# Side-chain substitutions in a minibinder against dihydrofolate reductase

The target was dihydrofolate reductase from Holdemania.

Target sequence: MEITMIAALDEVGGLGKAGRMPWHCPADLRQFQAYTMGKPLLMGRKTAEPLRRRLLGRQLIIQSRTMKDPDFPVVRTVNEALAWMAARPEFDELVIGGGGEIYALWLPYAAHLRISRIAGRFDCDTFFPKWDPQEWICRKQSEEDGFLLEEWDRTKL

Starting minibinder sequence: MSKRKEAVKKLYEKFLKWLKENGKEDVKVTLEEFEEVLEKIGQYAREENGEDLLLEALARLPGEGYVTPLFDFLEENPEVIEKAKEIFK

A model of the two together, with the target as the first chain:
Amino acid sequence: MEITMIAALDEVGGLGKAGRMPWHCPADLRQFQAYTMGKPLLMGRKTAEPLRRRLLGRQLIIQSRTMKDPDFPVVRTVNEALAWMAARPEFDELVIGGGGEIYALWLPYAAHLRISRIAGRFDCDTFFPKWDPQEWICRKQSEEDGFLLEEWDRTKL
Amino acid sequence: MSKRKEAVKKLYEKFLKWLKENGKEDVKVTLEEFEEVLEKIGQYAREENGEDLLLEALARLPGEGYVTPLFDFLEENPEVIEKAKEIFK
């Protein structure tokens, strides 16, 4: 079972400003949709709340210590999320969709980073966790419409 | 005040009234924040499959307390999306 973190970042690792994504990049949103379709997608409560019953085709998993939801899986810890995945062997990948606290929590467990690098600096106040370049290798870079897609793998050594 | 700013302010006041009518008066959003989100709504709504893209954009947001009620408002007042497309074309 693989764990992938998917994020869109500016040139300095910024995720957003005042709860907003400051760039406009429809191609990245289409890439996000295409990659996550049919997969478990884990998000923190604040990111997940407006998406309930609206985000079709993905198995939404909400991570929150206090939230309860009768219609969606809510996990409180990483181990609860891993147990949820272990009970469902038809899924072979867990995708981590954020926000910033969730990325920081999951980075130690992730084997893959799927990063959309948006050109420019957007004066963000929320940032993706720094990862150690000695523990990760950028396997592939693809120039897309308005972003550079970076695919990173954790090294096995 | 420009014609665009006046149109945005009218939609903002409609949203604030809707918040009050739905018991959500504690939700905080400035006119500037509303205008920025409304612009994104108009831009994405013009794209191919624009309604789906708005949901994907929502999935990428880091989260703010007014976003859930804003999308509830848009579902009840879909003409606001069409007006946003006209305002920010």

Every structure and every effect on binding described here came from computational prediction, and none was measured.

## 1. Methionine in place of Arg60

With methionine in place of the binder's Arg60, predicted affinity was far lower. From helix 3, the arginine had lain against target Ala7, Ala8, Met21, Leu29 and Phe32 and formed a salt bridge with target Asp28. The variant could not be placed reliably on the target. Methionine offers a long nonpolar chain but no charge, so pairing with Asp28 in these otherwise greasy surroundings probably mattered. The starting sequence remained the working design.

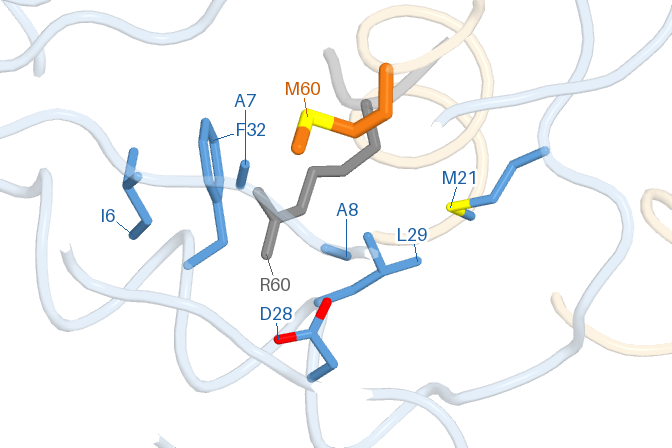
Methionine (orange) in place of binder Arg60 (gray), with target residues in blue, including Met21, Asp28, Leu29 and Phe32. In every panel, a dashed line is a polar contact in that particular model; only those that persist from model to model count as bonds in the text.

## 2. Histidine in place of Pro62

Histidine in place of Pro62, in the binder loop after helix 3, was expected to hurt binding. The proline had rested against target Gly19, whereas the variant's position was too uncertain to assign contacts. Proline restricts the backbone, and the larger, more flexible histidine may have loosened or crowded the loop. The substitution was dropped.

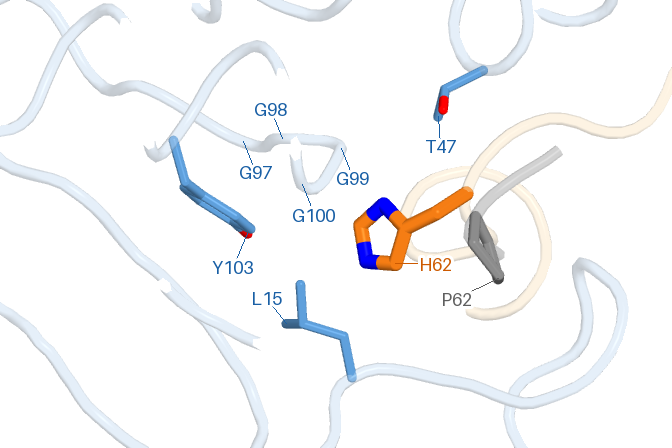
Histidine in place of binder Pro62, with target Leu15, Thr47, Gly97 to Gly100 and Tyr103.

## 3. Valine in place of Tyr44, methionine in place of Leu53

Valine in place of binder Tyr44, together with methionine in place of Leu53, was predicted to destabilize the complex severely. The tyrosine, on helix 2, had contacted target His24, Pro26 and Leu29 and hydrogen-bonded to the backbone of Cys25. The leucine, on helix 3, had leaned on target Leu29 and Arg30. No dependable binding arrangement emerged for the variant. Packing around Leu29 may have suffered, but this variant could not apportion the damage between the substitutions. Neither was kept.

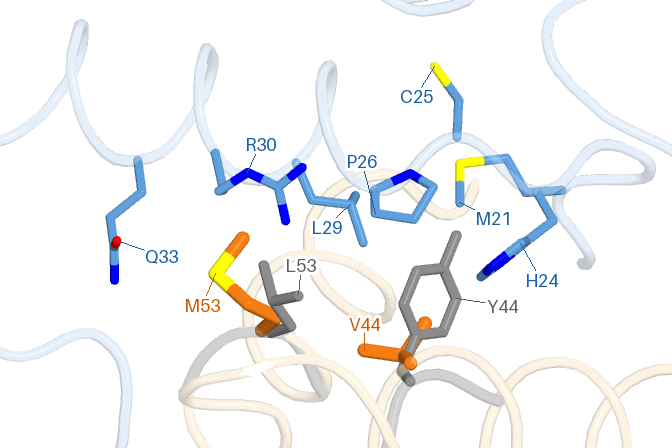
Valine and methionine in place of binder Tyr44 and Leu53, with target residues including His24, Pro26, Leu29 and Arg30.

## 4. Leucine in place of Ala57

Predicted affinity was higher with leucine in place of Ala57 on the binder's helix 3. The alanine had only grazed target Met21 and Leu29, and the leucine merely brushed Leu29. Meanwhile, binder Gln43 lost its hydrogen bond and packing with target His24. A larger hydrophobic side chain could suit these nonpolar neighbours, but the contacts did not explain the gain. This variant became the working design.

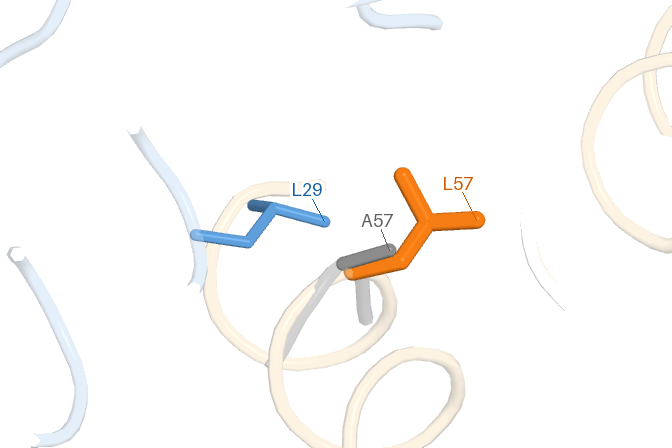
Leucine in place of binder Ala57, with target Leu29.

## 5. Alanine in place of Tyr44, serine in place of Phe71

A variant with alanine in place of Tyr44 and serine in place of Phe71 had far lower predicted affinity than the working design. It found no well-defined position on the target. Alanine removed the ring that had covered target His24, Pro26 and Leu29, along with the hydrogen bond to Cys25. Binder Phe71, on helix 4, had only skimmed target Arg54, so losing the tyrosine was the likelier cause, though it was not isolated here. Both substitutions were discarded.

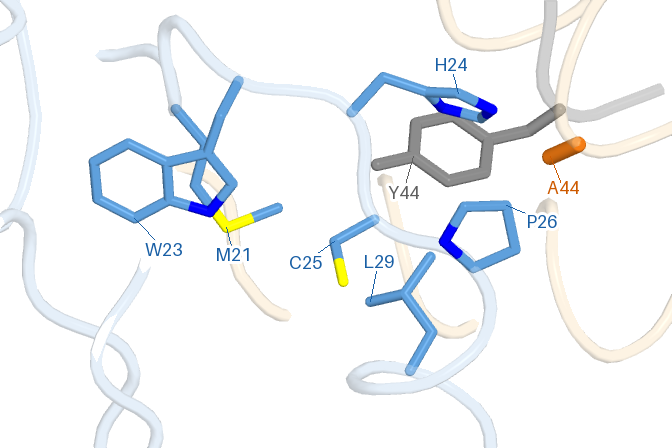
Alanine in place of binder Tyr44, with target residues including His24, Cys25, Pro26 and Leu29.

## 6. Glutamine in place of Leu61

Glutamine in place of the binder's loop residue Leu61 left predicted affinity essentially unchanged. Like leucine, it lay against target Arg20, and it added a hydrogen bond to the backbone of target Met21. Binder Tyr66 also gained a hydrogen bond to Arg20. Polar groups must give up water to pair with each other, which may have cancelled the benefit. The working design kept Leu61.

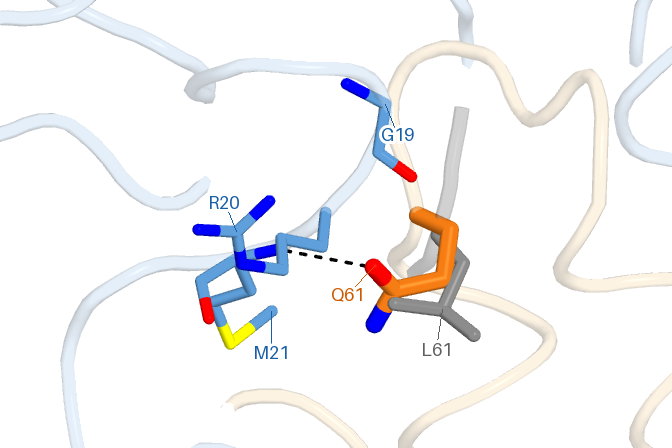
Glutamine in place of binder Leu61, with target Gly19, Arg20 and Met21.

## 7. Histidine in place of Tyr44

On its own, histidine in place of binder Tyr44 was expected to hurt binding greatly. The modelled complex was too uncertain to show what histidine touched. Although aromatic, histidine is shorter and more polar than tyrosine, and probably could not both cover target Pro26 and Leu29 and reach the Cys25 backbone. A need for tyrosine's size and hydroxyl would also fit the earlier valine and alanine variants. Tyr44 stayed.

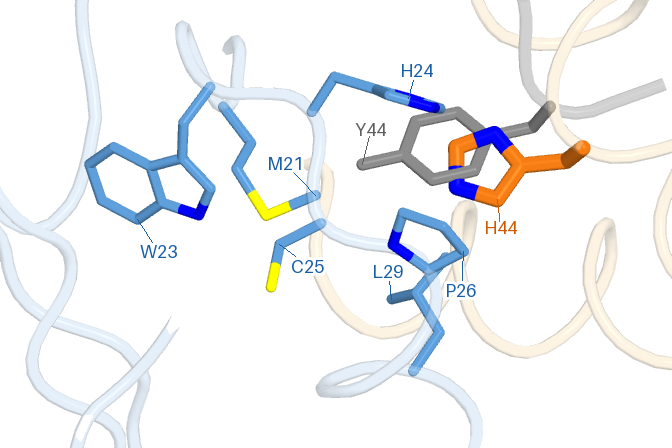
Histidine in place of binder Tyr44, with target Met21, Trp23 to Pro26 and Leu29.

## 8. Aspartate in place of Val37

Aspartate in place of Val37, on binder helix 2, was predicted to be roughly neutral. Valine had made no consistent target contact, while aspartate lay against target Arg20 and formed a salt bridge with it. However, binder Glu36 lost those same interactions, suggesting that one carboxylate had simply displaced another. New contacts from binder Gln43, Ala59 and Glu64 to target His24, Leu55 and Lys46, respectively, brought no net advantage. The substitution was not carried forward.

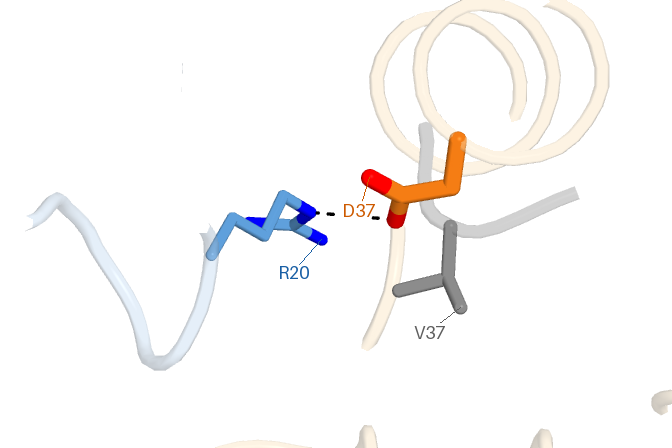
Aspartate in place of binder Val37, with target Arg20.

## 9. Leucine in place of both Glu47 and Phe71

Leucine in place of both Glu47 and Phe71 of the binder was predicted to destabilize the complex. At loop position 47, leucine still touched target Pro26 but lost glutamate's hydrogen bond to His24 and salt bridge with Arg30. The backbone of binder Glu48 also let go of Arg30. In exchange, binder Leu71 settled against target Arg54, and binder Ala59 against target Leu55. The polar losses plausibly outweighed the added packing, although neither substitution was tested alone. The working design was unchanged.

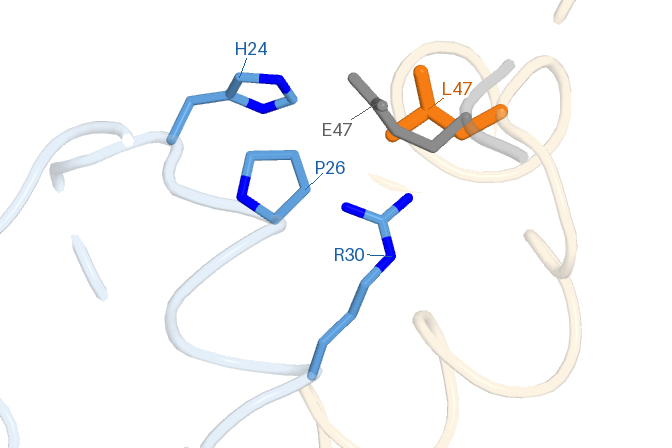
Leucine in place of binder Glu47, with target His24, Pro26 and Arg30.

## 10. Glutamate in place of Asp52

Glutamate in place of Asp52, on binder helix 3, was expected to help binding. Aspartate had scarcely reached target Gln33, whereas glutamate lay against it and formed a hydrogen bond. The extra methylene apparently supplied reach without altering charge, although binder Glu56 lost its packing against target Leu29. Glu52 joined Leu57 in the working design.

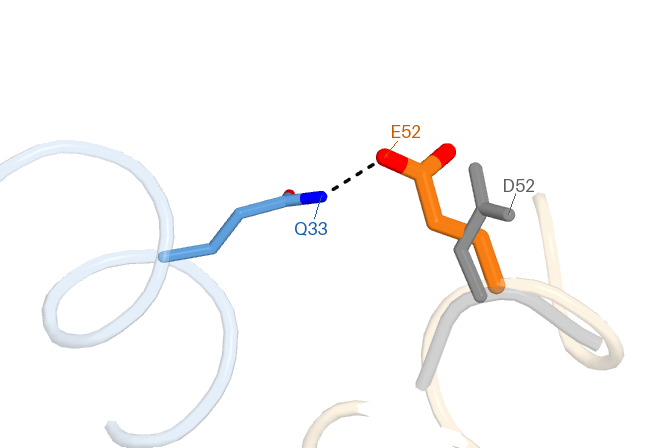
Glutamate in place of binder Asp52, with target Gln33.

## 11. Tryptophan in place of Glu48, tyrosine in place of Gly63

Predicted affinity was much lower with tryptophan in place of Glu48 and tyrosine in place of Gly63, both in binder loops. Glu48 had hydrogen-bonded through its backbone to target Arg30, and Gly63 had lightly touched target Lys46 and Thr47. The variant yielded no trustworthy binding geometry. Either bulky ring might have clashed or reshaped its loop, and their effects could not be separated. Neither was retained.

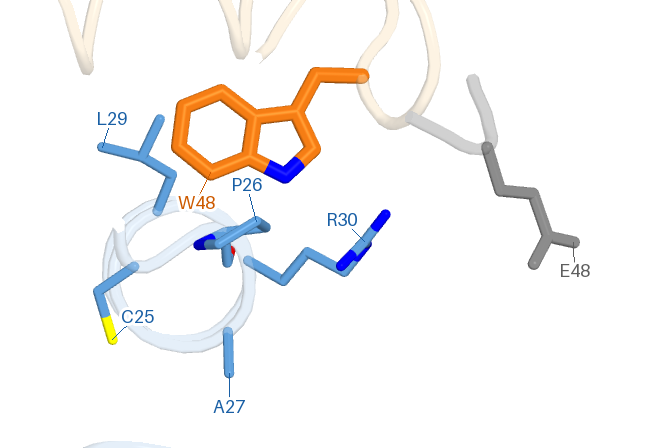
Tryptophan in place of binder Glu48, overlaid on the earlier design's pose, with target Cys25, Pro26, Ala27, Leu29 and Arg30.

## 12. Tyrosine in place of Gln43

Tyrosine in place of Gln43, on binder helix 2, lowered predicted affinity. The ring rested on target His24, which glutamine had only grazed in the working design. Nearby, binder Lys40 gained packing against target Met21 but lost a hydrogen bond to the backbone of target Pro22. That trade may have been unfavorable, though the contacts gave no clear explanation. Gln43 was kept.

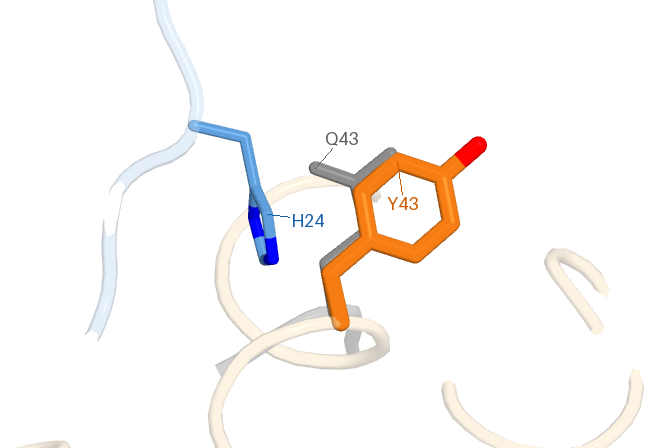
Tyrosine in place of binder Gln43, with target His24.

## 13. Phenylalanine in place of Val37, lysine in place of Glu64

Phenylalanine in place of binder Val37, combined with lysine in place of Glu64, made little difference to predicted affinity. Valine had brushed target Arg20, and phenylalanine found no lasting partner. In the loop, lysine stayed against target Gly19 but lost glutamate's hydrogen bond to that residue's backbone and its contact with target Ala18. Both positions seemed tolerant, unless opposing effects had cancelled. The variant was set aside.

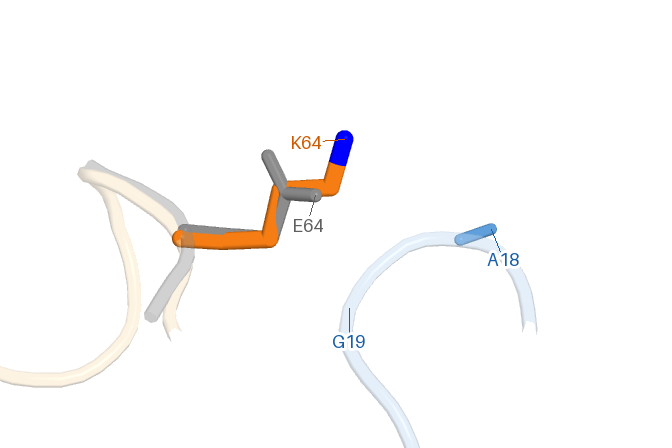
Lysine in place of binder Glu64, with target Ala18 and Gly19.

## 14. Asparagine in place of Lys40

Asparagine in place of Lys40, on binder helix 2, was predicted to stabilize the complex. Lysine had touched target Pro22 and hydrogen-bonded to the backbones of Pro22 and Trp23, while asparagine bonded to the backbone of target Met21. Binder Tyr44 now hydrogen-bonded to the Trp23 backbone, and binder Leu57 and Pro62 gained packing against target Met21 and Gly16, respectively. The shorter side chain may have let its neighbours fit more closely. Asn40 entered the working design.

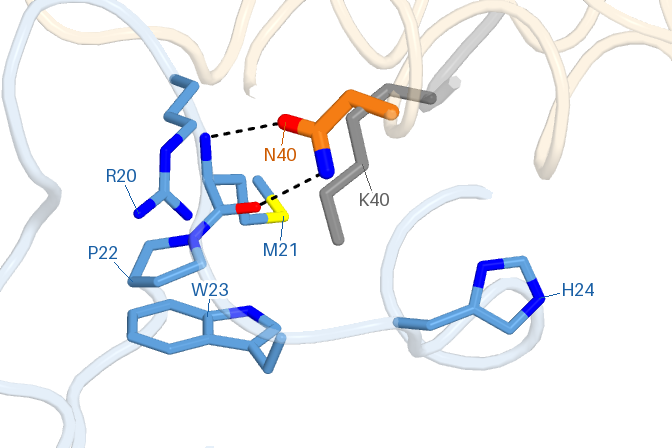
Asparagine in place of binder Lys40, with target Arg20 to His24.

## 15. Leucine in place of Val37, valine in place of Leu55

With leucine in place of Val37 and valine in place of Leu55 in the binder, predicted affinity was higher. Position 37 stayed peripheral, skimming target Gly19 but no longer Arg20. On helix 3, Val55 preserved the contact with target Arg54 and also met the target's own Leu55. Binder Asn40 and Glu56 gained packing against target Met21 and Leu29, respectively, while binder Glu52 lost its hydrogen bond to target Gln33 and binder Leu57 its packing against Leu29. The compact valine may have fitted better, but neither substitution could be credited alone. Both were kept.

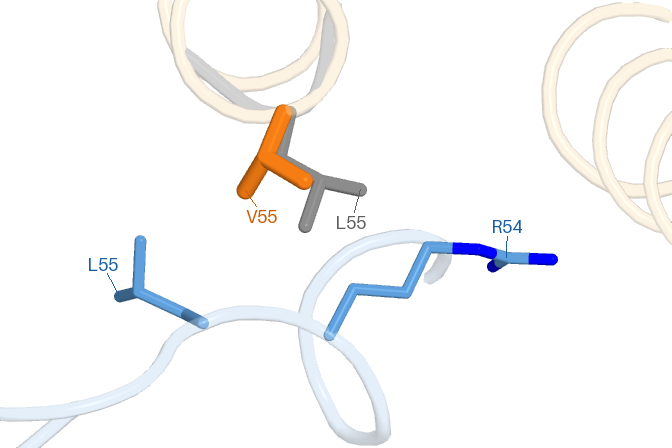
Valine in place of binder Leu55, with target Arg54 and Leu55.

## The final design

Variant 15 was the best overall, with predicted affinity far higher than that of the starting binder and a confidently modelled interface. It differed from the start by carrying Leu37, Asn40, Glu52, Val55 and Leu57.

Final sequence: MSKRKEAVKKLYEKFLKWLKENGKEDVKVTLEEFEELLENIGQYAREENGEELLVELLARLPGEGYVTPLFDFLEENPEVIEKAKEIFK

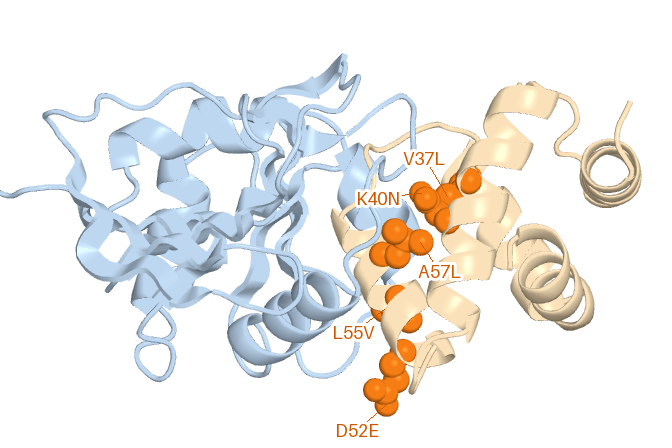
The whole final complex, with the target pale blue, the binder pale orange and side chains that differ from the start as orange spheres.

## What the predictions favored

Above all, the predictions favored arginine at binder position 60, pairing with target Asp28 amid nonpolar residues, and tyrosine at 44, covering target His24 to Pro26 and Leu29 while hydrogen-bonding to the backbone.

Around these anchors, they preferred a short amide at binder position 40 and leucine at 57, both ending up against target Met21, and proline at 62 beside target Gly16 and Gly19. Glutamate was preferred to aspartate at 52, although its hydrogen bond did not persist, and Leu37 and Val55 were favored as a pair. Acidic side chains met the target's arginines in the final model: binder Glu36 paired with Arg20, Glu56 with Arg58, and Asp72 and Glu75 with Arg53 and Arg54, though none of these was varied.

The predictions argued against replacing either anchor, and against histidine at binder position 62 or tyrosine at 43. Less certainly, since the evidence came from paired substitutions, they disfavored removing the carboxylate at 47 or putting large aromatic rings at loop positions 48 and 63. Extra polar contacts from positions 37 and 61 brought no predicted gain, so a new bond was best judged together with whatever it displaced.